# Substitutions in a minibinder against FlgN

The target is the FlgN protein from Planctomycetota.

Target sequence: MSTQIDDALIELTCQLRNQYQELNEIVDQMLQESHFTVDQLSERIKGIKELESRLAPLRDDFRASNSVAPSVIRDPTDETIELVKNLLPKLAQLEKSTVEAANRLFPKIQESVRAVQMQRAYGSRSSSR

Starting binder: EEEEEEEEEEEEEEMKKAKKLLLAIKELKLTLYKIFKWYFEENGDEEEAEEVEEIFDRALENHDIIASAQ

Folding the sequences together gives this model.
Amino acid sequence: MSTQIDDALIELTCQLRNQYQELNEIVDQMLQESHFTVDQLSERIKGIKELESRLAPLRDDFRASNSVAPSVIRDPTDETIELVKNLLPKLAQLEKSTVEAANRLFPKIQESVRAVQMQRAYGSRSSSR
Amino acid sequence: EEEEEEEEEEEEEEMKKAKKLLLAIKELKLTLYKIFKWYFEENGDEEEAEEVEEIFDRALENHDIIASAQ
Repeated sequence: MSTQIDDALIELTCQLRNQYQELNEIVDQMLQESHFTVDQLSERIKGIKELESRLAPLRDDFRASNSVAPSVIRDPTDETIELVKNLLPKLAQLEKSTVEAANRLFPKIQESVRAVQMQRAYGSRSSSR
Repeated sequence: EEEEEEEEEEEEEEMKKAKKLLLAIKELKLTLYKIFKWYFEENGDEEEAEEVEEIFDRALENHDIIASAQ
């Protein structure tokens, strides 16, 4: 088979699959026991975004030169997509649980906040302050 | 009365954690959207890529909030 595959493309594709596996494990733990913090989730998301940023040009170069991905690229990519599919319902559950918790807190916070603070909760910019 | 103030402070911290988690979840949804869209476009599944784009349009309302925050 005549393929021109960059070793970096193969390595980063496999690393991405591994990062999505770790992400699934983090979300599983958050759903079950809350052993992981939001910071751990955020750091894994950042790592995945950095890998995807490095992969994009390598994927573009590969597509320009080839029409069919060999198994060393295709198989870990298919695994990544399965991990992403498995993650979607977990995220929906995590979001639902988090919204429900926030909703239980909101009436209590509104009563307390009315006393003193809060029209200016942030101003125009979100959490960067 | 001090007990209520401590409870209120505790609740505000829990609300901050919830908001932070919801923002992380929204960021992750966008990340997942991008890899799904890329994958379906690469495999010639334009119908599925369009379905992913419709999901993104709904998530885009939340994404605009996140993008404005940066």

All structures and binding outcomes here are computed predictions, and none has been measured.

## Step 1: Lys26 to Tyr

Lys26, in the binder's first helix, has no steady contact with the target. What does tyrosine do to predicted binding?

Result: Improvement, and this variant becomes the incumbent. Tyr26 packs against the target's Glu95 and hydrogen-bonds to it, probably helping by offering both a broad ring and a hydroxyl. The pose also shifts, bringing binder Tyr33 onto target Leu88.

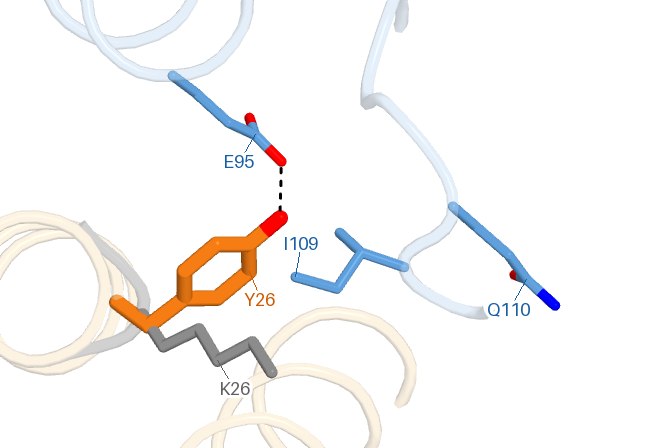
Lys26 to Tyr near target Glu95, with the old binder overlaid on the new pose, the old side chain gray, the new one orange and target residues blue. Only one of the repeated predictions is pictured each time, with dashes for its possible hydrogen bonds; only those that persist from model to model count as bonds in the text.

## Step 2: Lys29 to Gln and Glu48 to Met

Binder Lys29 forms a salt bridge with target Glu95, while Glu48, in the second helix, has no steady partner. Is this variant worth pursuing?

Result: No, it is predicted to bind worse. Gln29 only grazes target Leu91 and Glu95, Met48 meets target Lys85, and the pose moves. Losing the charge pair is a plausible cause, though neither substitution is tested alone.

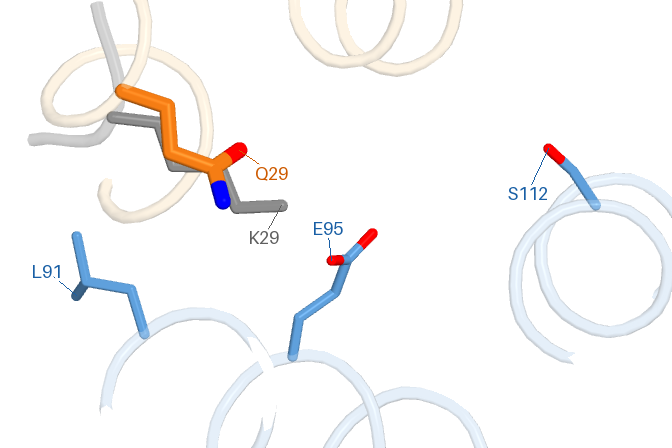
Lys29 to Gln, with target Leu91 and Glu95.

## Step 3: Ser68 to Leu

Ser68, late in the binder's second helix, makes no lasting target contact. Does leucine improve on the incumbent?

Result: No, the prediction is a regression. Leu68 brushes target Phe106, but the pose shifts, and binder Tyr26 and Tyr33 lose their partners. That rearrangement may cost more than the leucine adds.

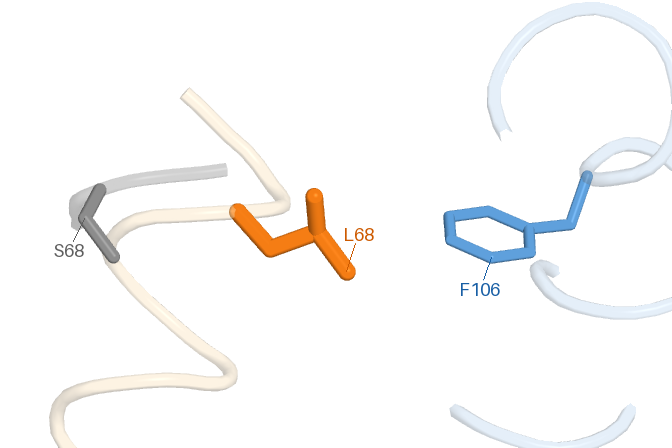
Ser68 to Leu near target Phe106, with the old binder overlaid on the new pose.

## Step 4: Trp38 to Phe

Trp38, in the binder's first helix, rests on target Arg59 and Thr77. Is predicted binding stronger or weaker with phenylalanine?

Result: Much weaker. Phe38 keeps Arg59 but loses Thr77, and in the shifted pose binder Tyr39 loses its hydrogen bond to target Asp78. Tryptophan's larger double ring seems necessary to span this site.

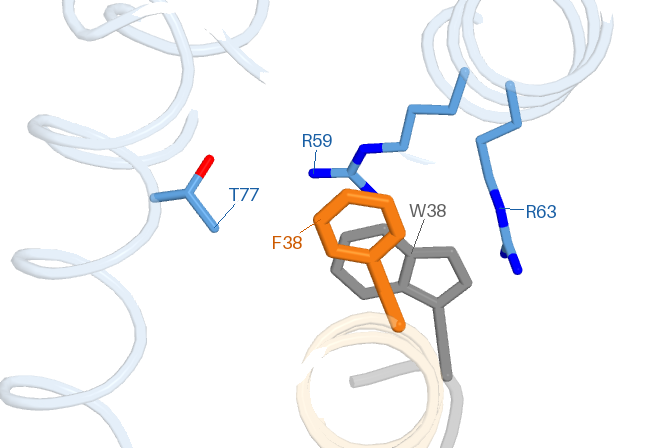
Trp38 to Phe, with target Arg59, Arg63 and Thr77.

## Step 5: Met15 to Leu

Met15, earlier in the same helix, lies against target Ala102, Arg104 and Leu105. Would the leucine variant outcompete the incumbent?

Result: Probably not; the model has them evenly matched, so the incumbent stays. Leu15 still reaches Ala102 and Leu105, which suggests the Arg104 contact contributes little.

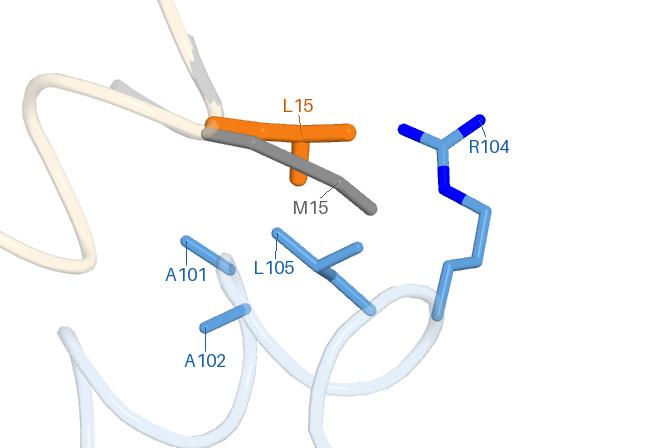
Met15 to Leu, with target Ala102, Arg104 and Leu105.

## Step 6: Trp38 to Thr and Glu54 to Pro

Binder Trp38 covers target Arg59 and Thr77, while Glu54, in the second helix, has no steady contact. How does predicted binding respond?

Result: A steep decline. Thr38 scarcely reaches Arg59, and Pro54 gains no partner. Step 4 makes the missing tryptophan a likely cause, but proline may also disrupt its helix.

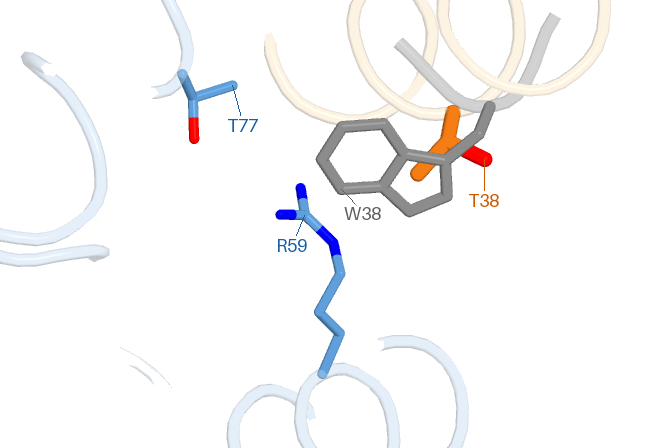
Trp38 to Thr, with target Arg59 and Thr77.

## Step 7: Glu27 to Asp

Glu27, in the binder's first helix, lightly touches target Ile45. Is the shorter acid worth pursuing?

Result: No, modelled binding is worse. Yet Asp27 packs against target Lys49 and forms a salt bridge with it, so the contacts do not explain the decline. Aspartate's lower preference for helices might contribute.

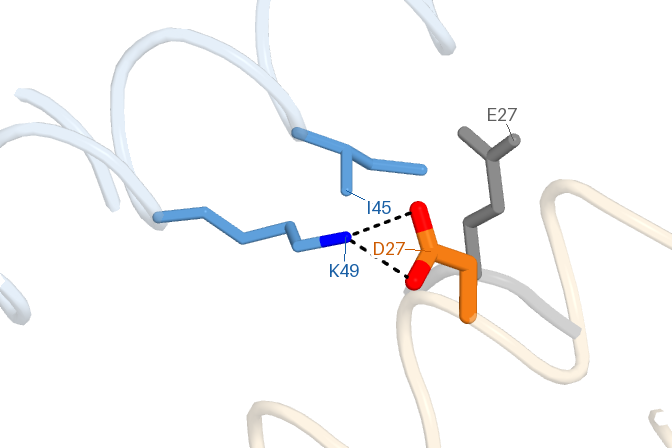
Glu27 to Asp, with target Ile45 and Lys49.

## Step 8: Ile35 to Leu and Phe36 to Leu

In the binder's first helix, Ile35 touches target Val84, and Phe36 covers target Ile81, Val84, Lys85 and Leu88. Do two leucines represent an improvement?

Result: Yes, a predicted improvement, and the pair joins Tyr26 in the incumbent. Leu35 now meets target Tyr20 and Ile81. Leu36 keeps Ile81 and Val84, gives up Lys85 and Leu88, and reaches target Tyr122. The leucines may fit this largely hydrophobic surface better, but neither can be credited separately.

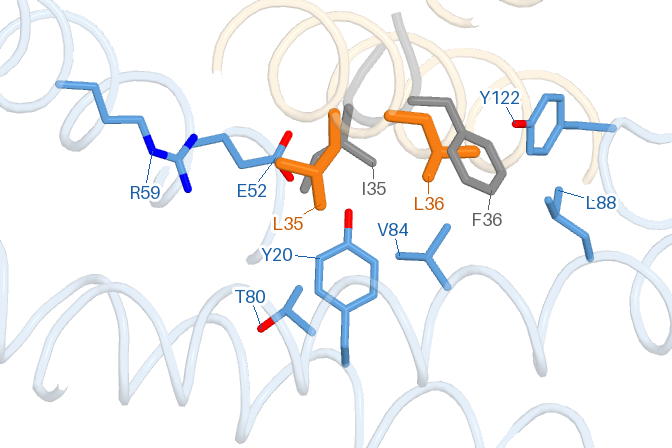
Ile35 to Leu and Phe36 to Leu, with target Tyr20, Val84, Leu88 and Tyr122.

## Step 9: Thr31 to Leu

Thr31, in the binder's first helix, skims target Tyr20, Ile45, Ile48, Lys49 and Glu52. Does leucine make predicted binding stronger or weaker?

Result: Neither; it is about equal, and threonine stays. Leu31 settles against Ile48 and Lys49, but firmer packing on this partly charged patch apparently brings no net benefit.

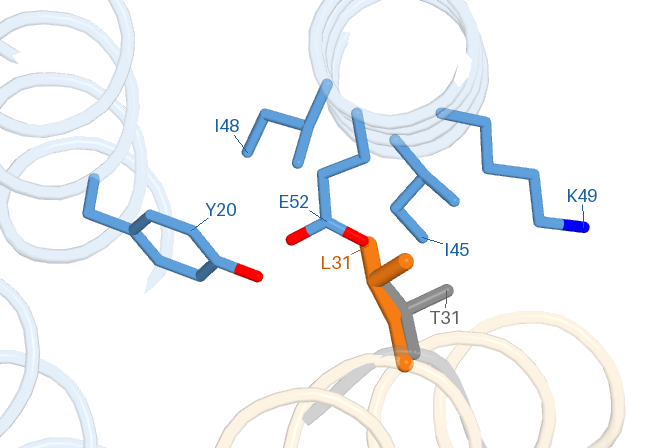
Thr31 to Leu, with target Tyr20, Ile45, Ile48, Lys49 and Glu52.

## Step 10: Ile66 to Tyr

Ile66, in the binder's second helix, has no steady target partner. Would the tyrosine variant outcompete the incumbent?

Result: No, it is expected to lose. Tyr66 makes only glancing contact with target Val99, and the first helix gains a few contacts, leaving the decline unexplained. The ring might disturb packing between the binder's own helices.

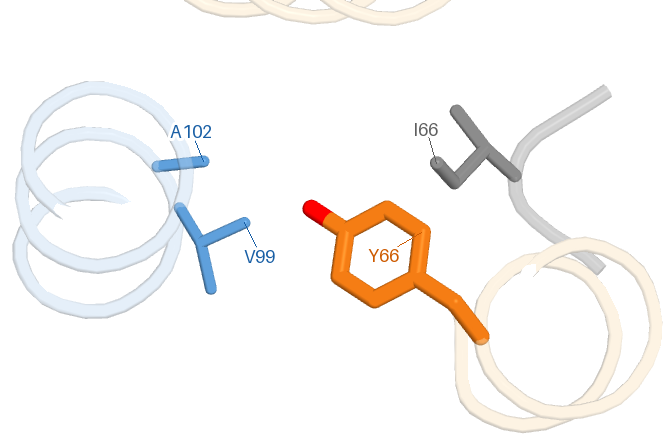
Ile66 to Tyr near target Val99 and Ala102, with the old binder overlaid on the new pose.

## Step 11: Leu32 to Gly and Ser68 to Leu

Leu32, in the binder's first helix, sits among target Tyr20, Val84, Leu87 and Leu88, while Ser68 has no steady contact. What is the predicted effect on binding?

Result: Essentially none, and neither substitution is kept. Gly32 only grazes Tyr20 and Val84, and Leu68 finds no partner. Binder Lys20 loses target Val38 and Asp39, but binder Leu28 and Lys29 pick up target Leu41 and Leu91, respectively, perhaps compensating.

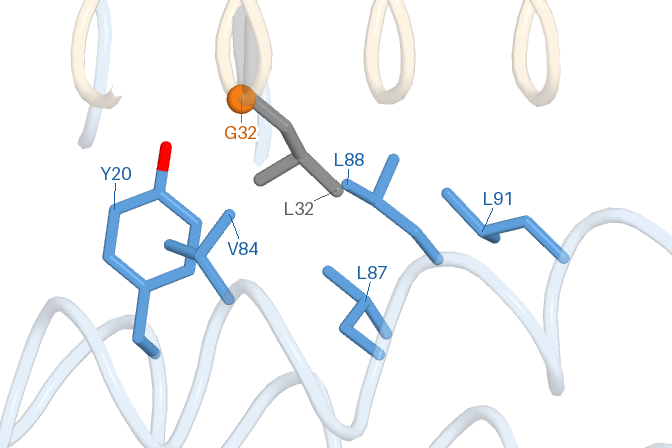
Leu32 to Gly, with target Tyr20, Val84, Leu87 and Leu88.

## Step 12: Leu32 to Gly

Binder Leu32, nestled in that same hydrophobic patch, now changes alone. Is this variant worth pursuing?

Result: Not for binding, which is predicted to stay about the same. Gly32 again makes little contact, while binder Ile25 and Lys29 close onto target Leu91. Neighbors may be making up for the missing side chain.

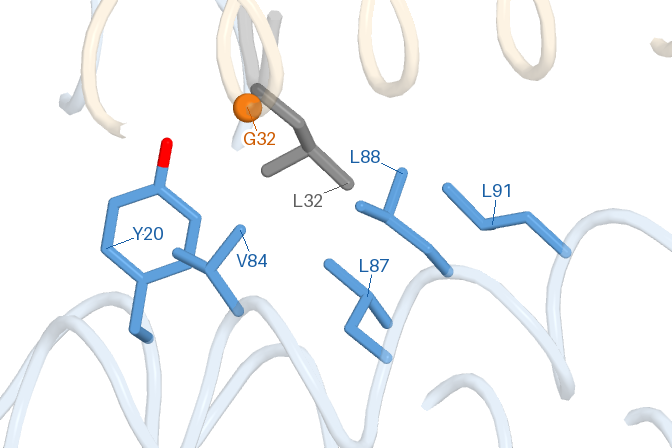
Leu32 to Gly alone, with target Tyr20, Val84 and Leu91.

## Step 13: Leu32 to Gly and Gln70 to Pro

The substitution at binder Leu32 is now paired with one at Gln70, the final loop residue, which has no steady contact. Does this improve on the incumbent?

Result: No; computed binding is neither better nor worse. Gly32 behaves as before, and Pro70 brushes target Ser112. The pose shifts and binder Ile25 and Lys29 again meet target Leu91, consistent with the same compensation.

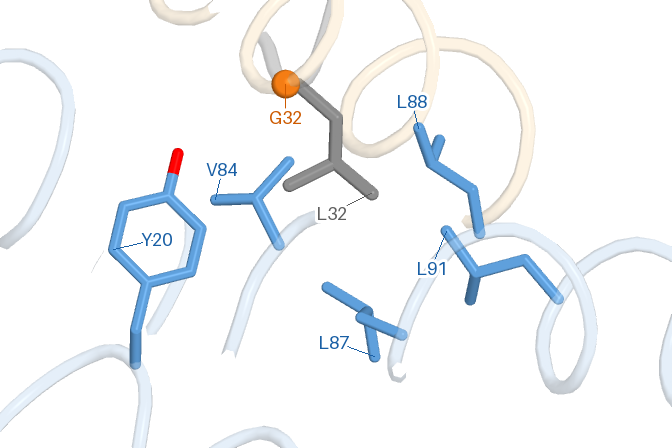
Leu32 to Gly, with target Tyr20, Val84, Leu88 and Leu91.

## Step 14: Leu32 to Phe

Binder Leu32, against target Tyr20, Val84, Leu87 and Leu88, now gives way to a larger residue. Is predicted binding stronger or weaker?

Result: About equal, so leucine stays. Phe32 keeps those partners and adds target Leu23 and Leu91 as the pose shifts. With glycine and phenylalanine both tolerated, side-chain size here seems to matter little.

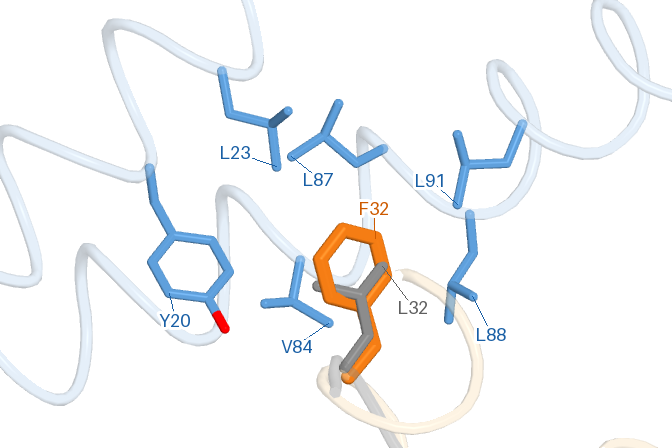
Leu32 to Phe, with target Tyr20, Leu23, Val84, Leu87, Leu88 and Leu91.

## Step 15: Met15 to Leu and Tyr33 to His

In the present incumbent, Met15 has no steady contact, while Tyr33, in the same helix, leans on target Leu88. Would this variant outcompete the incumbent?

Result: No, the model expects it to lose. Leu15 meets target Leu105 and Phe106, but the smaller, more polar His33 loses Leu88. Since Leu15 was neutral in step 5, suspicion falls on His33, although that test used an earlier incumbent.

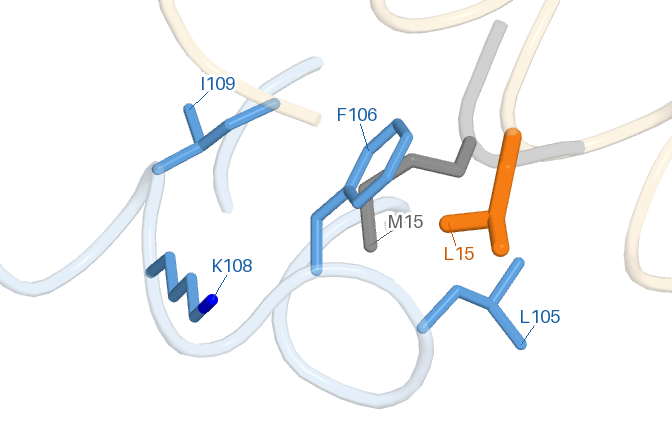
Met15 to Leu, with target Leu105 and Phe106.

## Step 16: Ser68 to Leu and Ala69 to Ile

Neither Ser68 nor Ala69, where the binder's second helix turns to loop, holds a target contact. What happens to predicted binding?

Result: No real change, and the incumbent stands. Leu68 stays unpartnered, while Ile69 packs against target Ile109 and Val113. These peripheral contacts appear to add little.

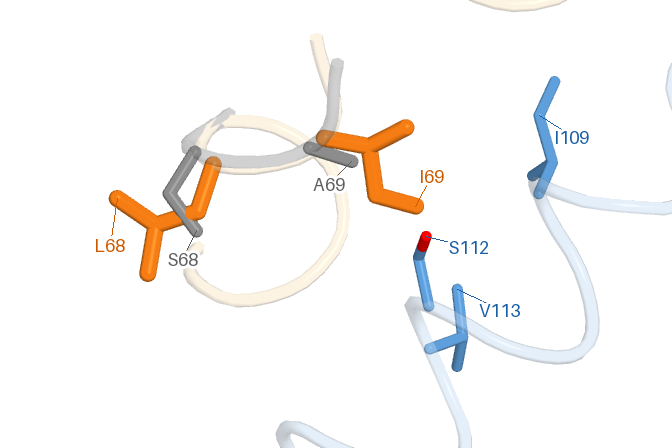
Ser68 to Leu and Ala69 to Ile, with target Ile109 and Val113.

## Step 17: Met15 to Lys

Binder Met15 still lacks a steady partner. Is a charged lysine worth pursuing there?

Result: Not for binding, which the model leaves about level. Lys15 lies against target Leu105, presumably through its hydrocarbon stem. Like step 5, this suggests a permissive position at the interface's edge.

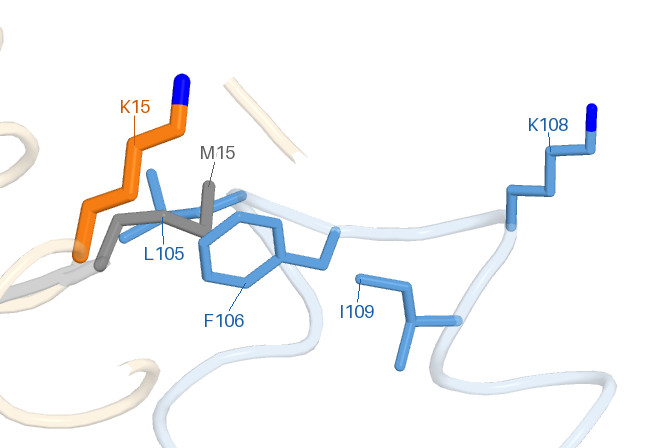
Met15 to Lys, with target Leu105 and Phe106.

## What FlgN wants from a binder

The best design comes from step 8 and carries Lys26 to Tyr, Ile35 to Leu and Phe36 to Leu. It is predicted to bind far better than the start, with a confidently modelled interface.

Final binder: EEEEEEEEEEEEEEMKKAKKLLLAIYELKLTLYKLLKWYFEENGDEEEAEEVEEIFDRALENHDIIASAQ

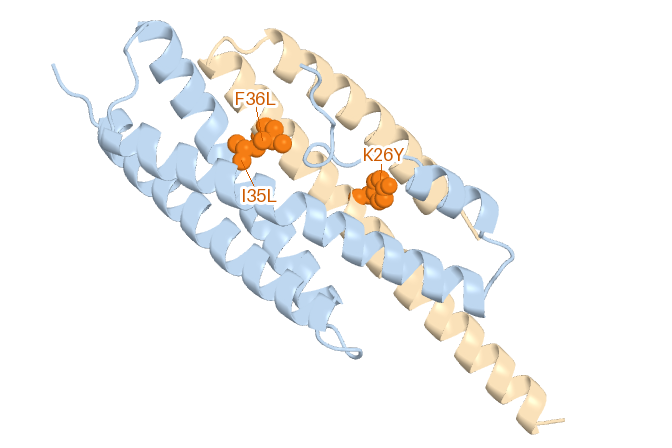
The final complex, with the target pale blue, the binder pale orange and the changed side chains as orange spheres.

The predictions favor an interface carried by the binder's first helix. Tryptophan at binder position 38, spanning target Arg59 and Thr77, is the clearest requirement. They also favor tyrosine at 26, hydrogen-bonded to target Glu95, and leucines at 35 and 36 together, against target Tyr20, Ile81, Val84 and Tyr122. With less certainty, they support keeping Lys29 paired with target Glu95 and Tyr33 on target Leu88.

Binder Leu21, Leu22, Ile25 and Leu28 supply further hydrophobic packing, while Lys20, Tyr39 and Glu42 make polar links to target Asp39, Asp78 and Arg63, respectively. None of these positions was varied.

Binder positions 15, 31 and 32 tolerate the replacements tried, and added bulk near the C-terminus brings no predicted gain. The predictions argue against a smaller residue at 38, aspartate at 27 and tyrosine at 66, and against assuming that an extra contact means better binding.